The starting design is a 122-residue nanobody modelled against acylphosphatase. It lies across the target's β-sheet and reaches the neighbouring loops, using all three CDRs and part of its framework. The binding outcomes here are predictions with no affinity measurements behind them, and the structures are computed too.

Target sequence: MKKRLHVLVHGKVQGVNFRWATYEKALQLDLVGWVKNTPDRKVEAIFEGEEEDLEEMLKFVKAGPPASRVRAVGEEFSEPLNKFRDFVIDY

Starting nanobody: QVQLQESGGGLVQAGGSLRLSCAVSGSISDFFSFDWYRQAPGKQRELVASLFSSGNTNYADSVKGRFTITRDNAKNTVYLQMNSLKPEDTAVYYCHAYERASEYGTERYYYWGQGTQVTVSS

Numbering runs sequentially along each chain, without an antibody scheme. The binder's Phe32 and Phe52 rest on the target's strands, while its Tyr37 and Tyr98 hydrogen-bond to the loop around target Asp40. Salt bridges link binder Asp35, Asp61 and Arg100 to target Lys42, Arg71 and Glu76, respectively.

Round 1 makes Asp35→Val in CDR1, with Gly105→Ala and Tyr110→Met in CDR3. Asp35 pairs with target Lys42 but sits near the like-charged Asp40, and Gly105 has no steady contact. Tyr110 hydrogen-bonds to target Lys36 and Glu44 and leans on Pro39. Should the binder carry all three, its predicted affinity falls sharply. No reliable pose emerges, perhaps because the salt bridge and tyrosine hydroxyl disappear together.

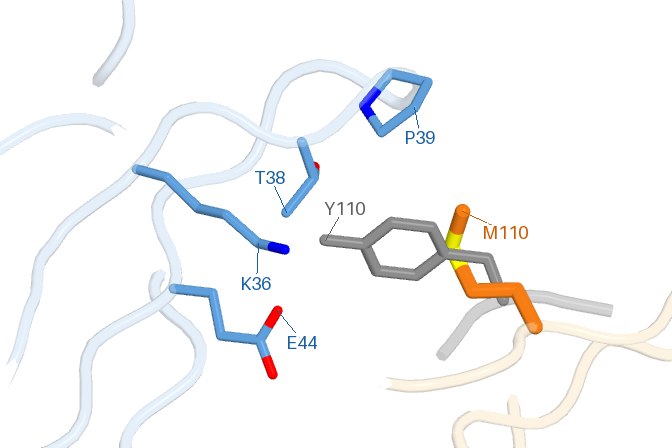
Tyr110→Met beside target Lys36, Pro39 and Glu44, with the old side chain gray, the new one orange and target residues blue. Dashes in these pictures mark polar contacts in a single prediction; the text follows the consensus of the predictions, so the two can differ.

Round 2 combines Phe32→Val in CDR1 with Ala101→His and Glu103→Gln in CDR3. Phe32 covers target His6, Val7, Leu8 and Gly74 through Glu76. Ala101 grazes target Arg4, His6 and Ile46, and Glu103 brushes Leu81 and Lys83. From what the model says, the set likely diminishes binding greatly. Its placement is uncertain, and valine may be too short to span the ring's two strands.

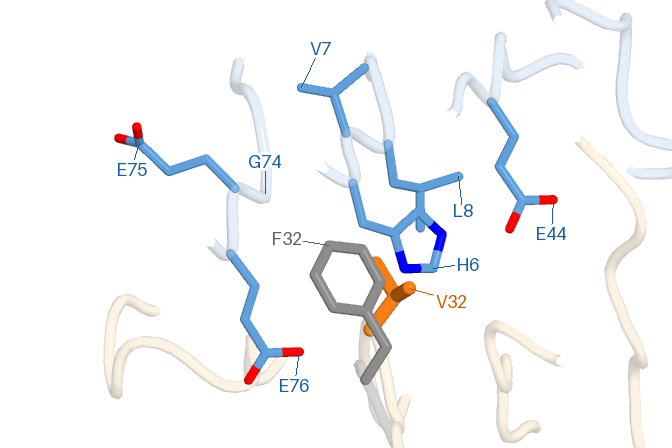
Phe32→Val overlaid on the earlier pose, near target His6, Leu8 and Glu76.

Round 3 brings Ser33→Asn in CDR1, Phe52→Asn in CDR2 and Tyr110→Asp. Ser33 just reaches target Leu8, Phe52 lies against target His10 and Ala72 through Gly74, and Tyr110 has its original contacts. The combination likely disfavors complex formation strongly, and no trustworthy pose results. Two aromatic surfaces are lost, and the aspartate could repel target Glu44.

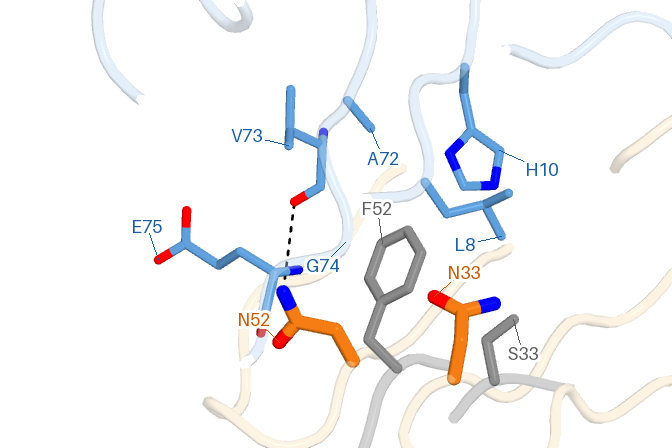
Phe52→Asn and Ser33→Asn near target Leu8, His10 and Ala72.

Round 4 tries Asn58→Leu in CDR2, with Ala101→Leu and Tyr109→Asn in CDR3. Asn58 hydrogen-bonds to target His10 and touches Ala72, Ala101 makes only glancing contact, and Tyr109 makes none steadily. With these substitutions, predicted affinity rises, and all three carry forward into the best design so far.

Leu58 nestles against target His10 and Ala72, Leu101 reaches Trp34 and Ile46, and Asn109 hydrogen-bonds to Glu44. Binder Arg100 settles against target Glu76, while Tyr110 loses both hydrogen bonds and Phe52 slips off target Val73. Added nonpolar contact and the new bond plausibly outweigh those losses, though the round cannot divide the credit.

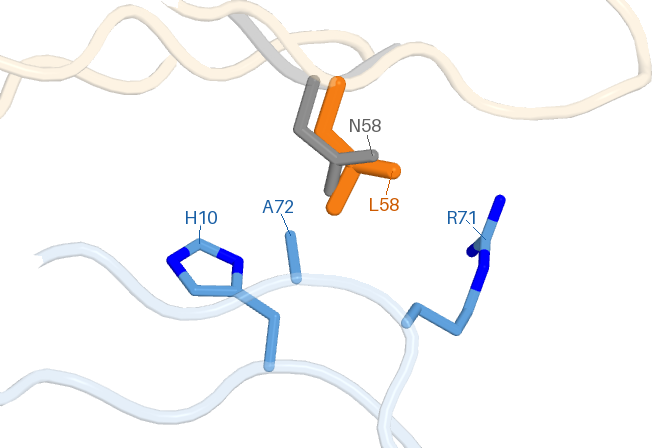
Asn58→Leu beside target His10, Arg71 and Ala72.

Round 5 makes Ser33→Lys, Leu58→Arg and Tyr110→Phe. The old residues meet target Leu8 (lightly), His10 with Ala72, and Pro39, respectively. The model points to much weaker binding and cannot place the binder reliably. Long cations may suit these sheet contacts poorly, especially with target Arg71 near binder position 58.

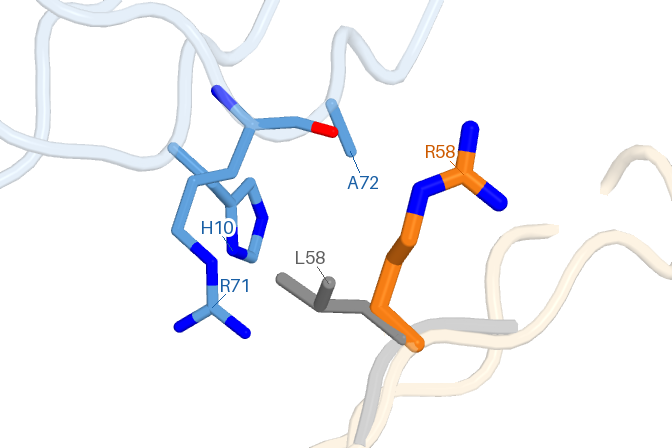
Leu58→Arg overlaid on the earlier pose, near target His10, Arg71 and Ala72.

Round 6 joins Ser53→Glu in CDR2 with Tyr98→Met and Asn109→His in CDR3. Ser53 now only skims target Glu76, and Asn109 bonds to Glu44. Tyr98 contacts target Leu8 and both touches and hydrogen-bonds to Thr38 and Asp40. Complex formation is predicted to suffer badly, with no dependable pose. Methionine lacks the hydroxyl, and the new glutamate may repel target Glu76.

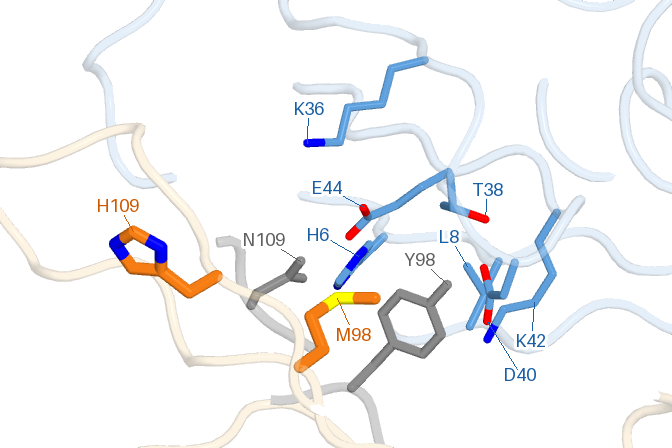
Tyr98→Met and Asn109→His near target Thr38, Asp40 and Glu44.

Round 7 alters CDR1 with Phe32→Leu, Ser33→Asn and Asp35→His. These residues supply the broad sheet contact, a light touch on target Leu8 and the salt bridge to target Lys42. Should the binder carry them, its expected affinity drops steeply. The pose is unresolved, possibly because leucine covers less sheet and histidine cannot replace the negative charge.

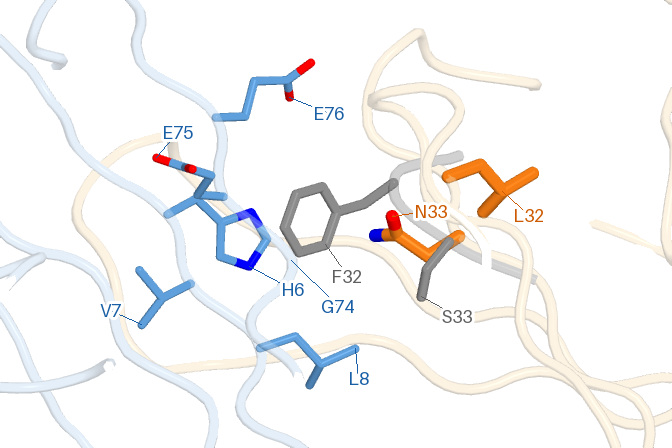
Phe32→Leu and Ser33→Asn overlaid on the earlier pose, near target His6, Leu8 and Glu76.

Round 8 tests His96→Val alone, at the base of CDR3, where the histidine lightly touches target Asp40 and Lys42. According to the model, this likely weakens binding severely, leaving no credible pose. Such faint contacts do not explain the loss; the histidine may support the loop or its polar neighbours.

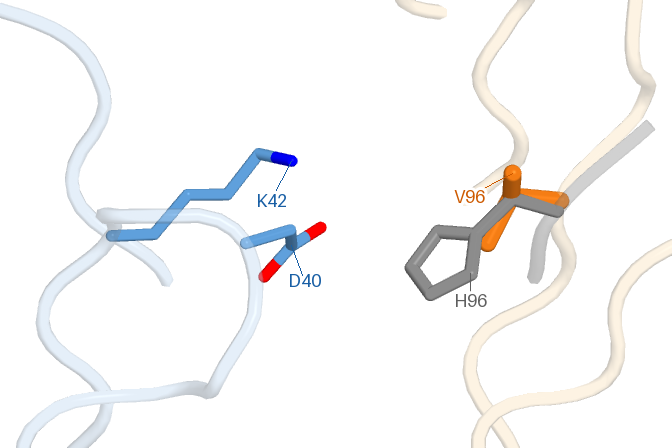
His96→Val beside target Asp40 and Lys42.

Round 9 makes Phe52→Met, Glu107→Asp in CDR3 and Tyr110→Asn. Phe52 rests on target His10, Ala72 and Gly74, Glu107 grazes Lys36, and Tyr110 leans on Pro39. Together they likely disfavor the complex heavily. Docking is uncertain, perhaps because neither methionine nor asparagine reproduces a flat aromatic face.

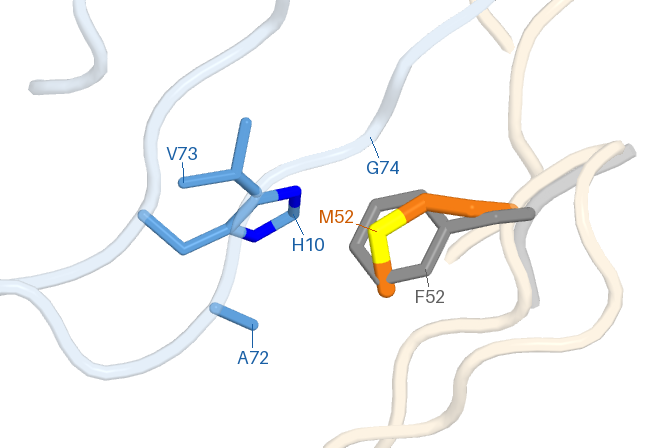
Phe52→Met near target His10, Ala72 and Gly74.

Round 10 combines Ser33→Thr, Phe52→Trp and Tyr98→Phe, at positions facing target Leu8, the His10 patch and the Thr38–Asp40 loop. Predicted affinity falls a long way, and no convincing pose appears. Both aromatic positions stay aromatic, but tryptophan may be too bulky and phenylalanine has no hydroxyl to offer the loop.

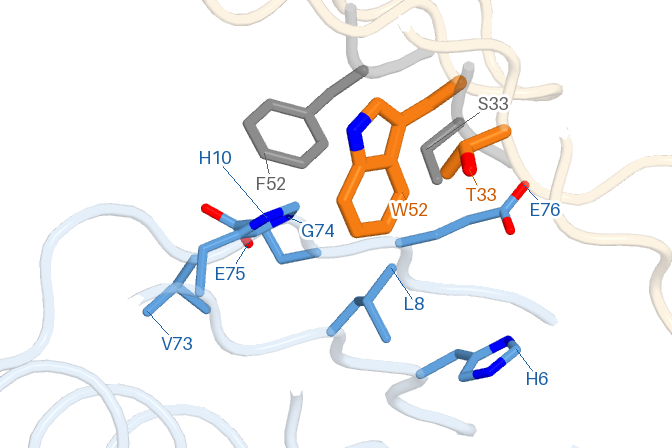
Phe52→Trp and Ser33→Thr near target Leu8, His10 and Gly74.

Round 11 introduces Tyr98→Gln, Asn109→Tyr and Tyr110→Phe. The old residues bond to target Thr38 and Asp40, bond to Glu44, and touch Pro39, respectively. The model suggests greatly diminished binding, without a settled pose. Glutamine can form hydrogen bonds but may not match tyrosine's reach and packing, and the asparagine is lost as well.

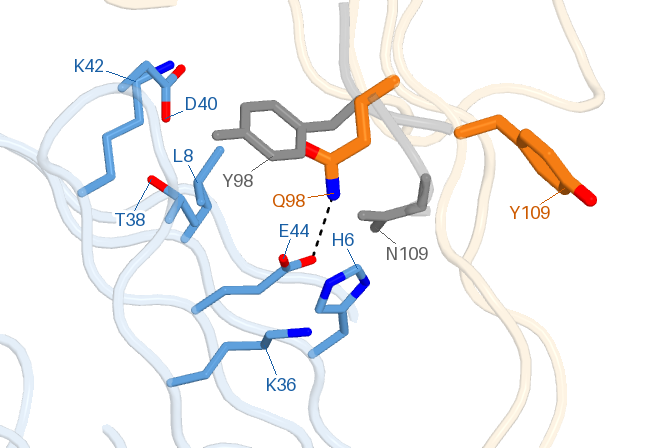
Tyr98→Gln and Asn109→Tyr near target Thr38, Asp40 and Glu44.

Round 12 makes Phe32→Leu, with Ser53→Thr and Tyr59→Leu in CDR2. Phe32 spans the target's sheet, Ser53 skims Glu76, and Tyr59 bonds to Arg71 through a backbone contact. These likely set complex formation far back, and placement is again unreliable. The smaller side chain at 32 is a suspect, as in rounds 2 and 7, but is never tested alone.

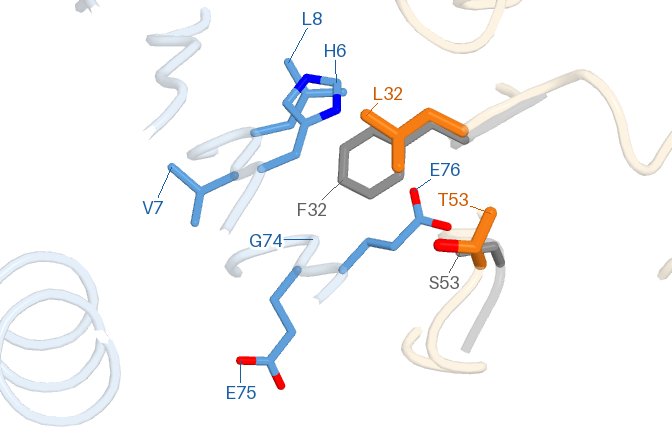
Phe32→Leu and Ser53→Thr near target Leu8, Gly74 and Glu76.

Round 13 tries Ser53→Pro, with Tyr104→Val and Gly105→Tyr in CDR3. Ser53 has its faint contact with target Glu76, and the other two have no steady partner. Should the binder carry this set, its predicted affinity rises, so all three enter the best design so far.

Pro53 presses against target Glu76, while binder Arg100 loses its packing there but keeps the salt bridge. Val104 makes a backbone hydrogen bond to target Trp34 and touches Lys83 and Phe84, and Tyr105 lies against Trp34 and Asp90. The gain may come from CDR3 engaging this partly aromatic patch, though proline could contribute too.

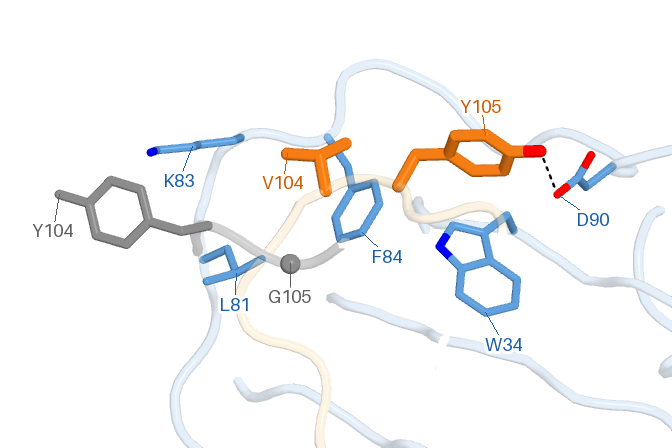
Tyr104→Val and Gly105→Tyr near target Trp34, Lys83, Phe84 and Asp90, with the old binder overlaid on the new pose.

Round 14 tests Asn109→Phe alone, replacing the residue that hydrogen-bonds to target Glu44. From what the model says, it likely diminishes binding and is not kept. Phe109 finds no steady partner. Binder Ser50, Tyr98 and Tyr110 gain hydrogen bonds to target His10, Lys42 and Lys36, respectively, while Tyr98 loses packing against Asp40. Those gains apparently do not compensate, suggesting that a small hydrogen-bond donor suits position 109.

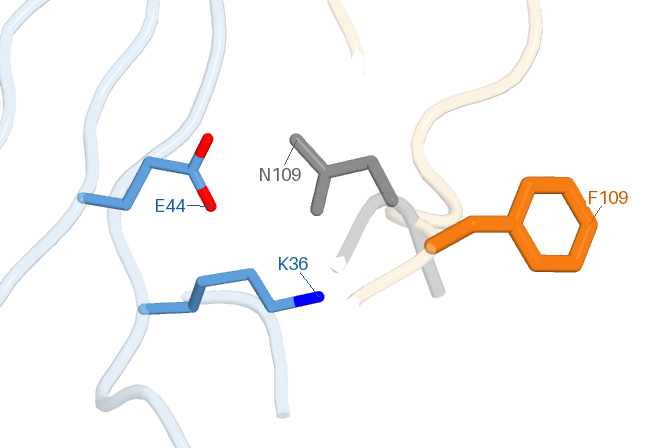
Asn109→Phe near target Lys36 and Glu44.

Round 15 changes CDR3 with Arg100→Leu, Glu103→Ser and Val104→Arg. Arg100 pairs with target Glu76, Glu103 brushes Arg4 and Leu81, and Val104 engages Trp34, Lys83 and Phe84. The trio likely disfavors complex formation strongly, and no firm pose is found. Leucine cannot form the salt bridge, and the new arginine may be repelled by target Lys83.

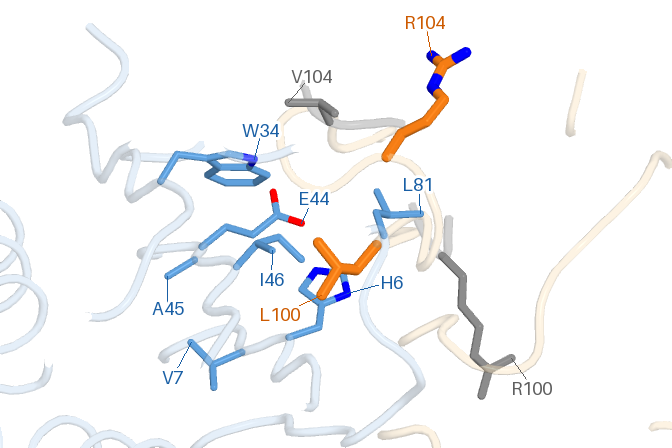
Val104→Arg and Arg100→Leu overlaid on the earlier pose, near target His6, Trp34 and Leu81.

Round 16 makes Thr106→Pro alone in CDR3, where the threonine only grazes target Lys36. Predicted affinity rises, and the substitution is kept. Pro106 forms a backbone hydrogen bond with target Tyr91, and binder Tyr105 gains contact with target Phe84 and Tyr91. Proline probably stiffens the loop in a shape that presents its neighbour to these rings.

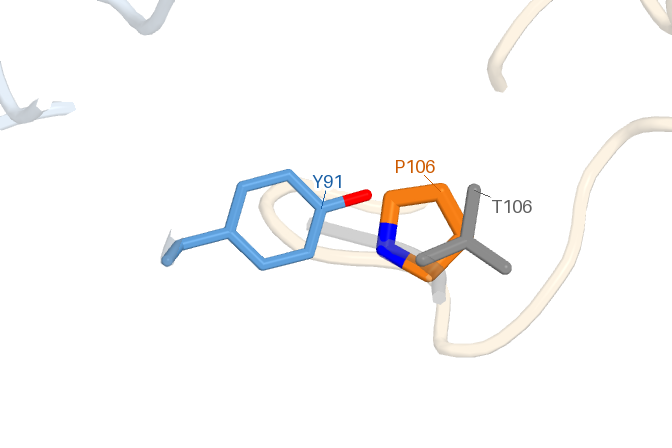
Thr106→Pro beside target Tyr91.

The best design overall carries Ser53→Pro, Asn58→Leu, Ala101→Leu, Tyr104→Val, Gly105→Tyr, Thr106→Pro and Tyr109→Asn. It is predicted to bind far better than the start, with a confidently modelled interface.

Final nanobody: QVQLQESGGGLVQAGGSLRLSCAVSGSISDFFSFDWYRQAPGKQRELVASLFPSGNTLYADSVKGRFTITRDNAKNTVYLQMNSLKPEDTAVYYCHAYERLSEVYPERNYYWGQGTQVTVSS

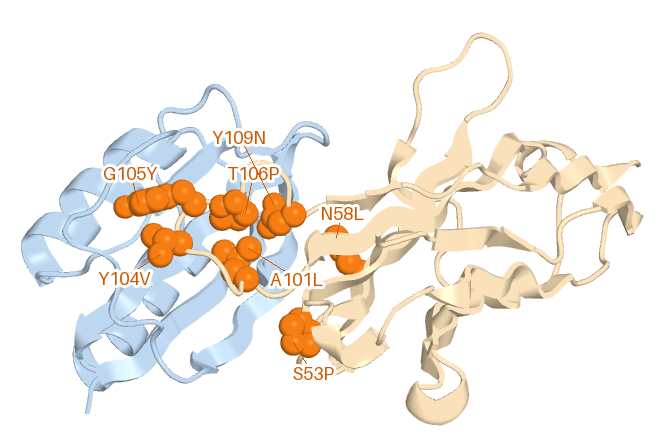
The whole final complex, with the target pale blue, the binder pale orange and side chains that differ from the start as orange spheres.

For this target, the predictions favor phenylalanines at binder positions 32 and 52 lying on the sheet, with Pro53 and Leu58 packed alongside. They also favor a CDR3 that sets Leu101, Val104 and Tyr105 against the patch around target Trp34, Ile46, Phe84 and Tyr91, followed by Pro106. The polar surface is best met by matched partners: binder Tyr37 and Tyr98 for the target's Asp40 loop, Asn109 for Glu44, and Asp35, Asp61 and Arg100 for Lys42, Arg71 and Glu76.

The clearest things to avoid, each tested alone, are valine in place of His96 and phenylalanine in place of Asn109. Replacing the rings at 32, 52, 98 or 110, breaking the salt bridges at 35 or 100, and adding charge beside like charge also look unfavorable in the predictions, although that evidence comes only from combined substitutions.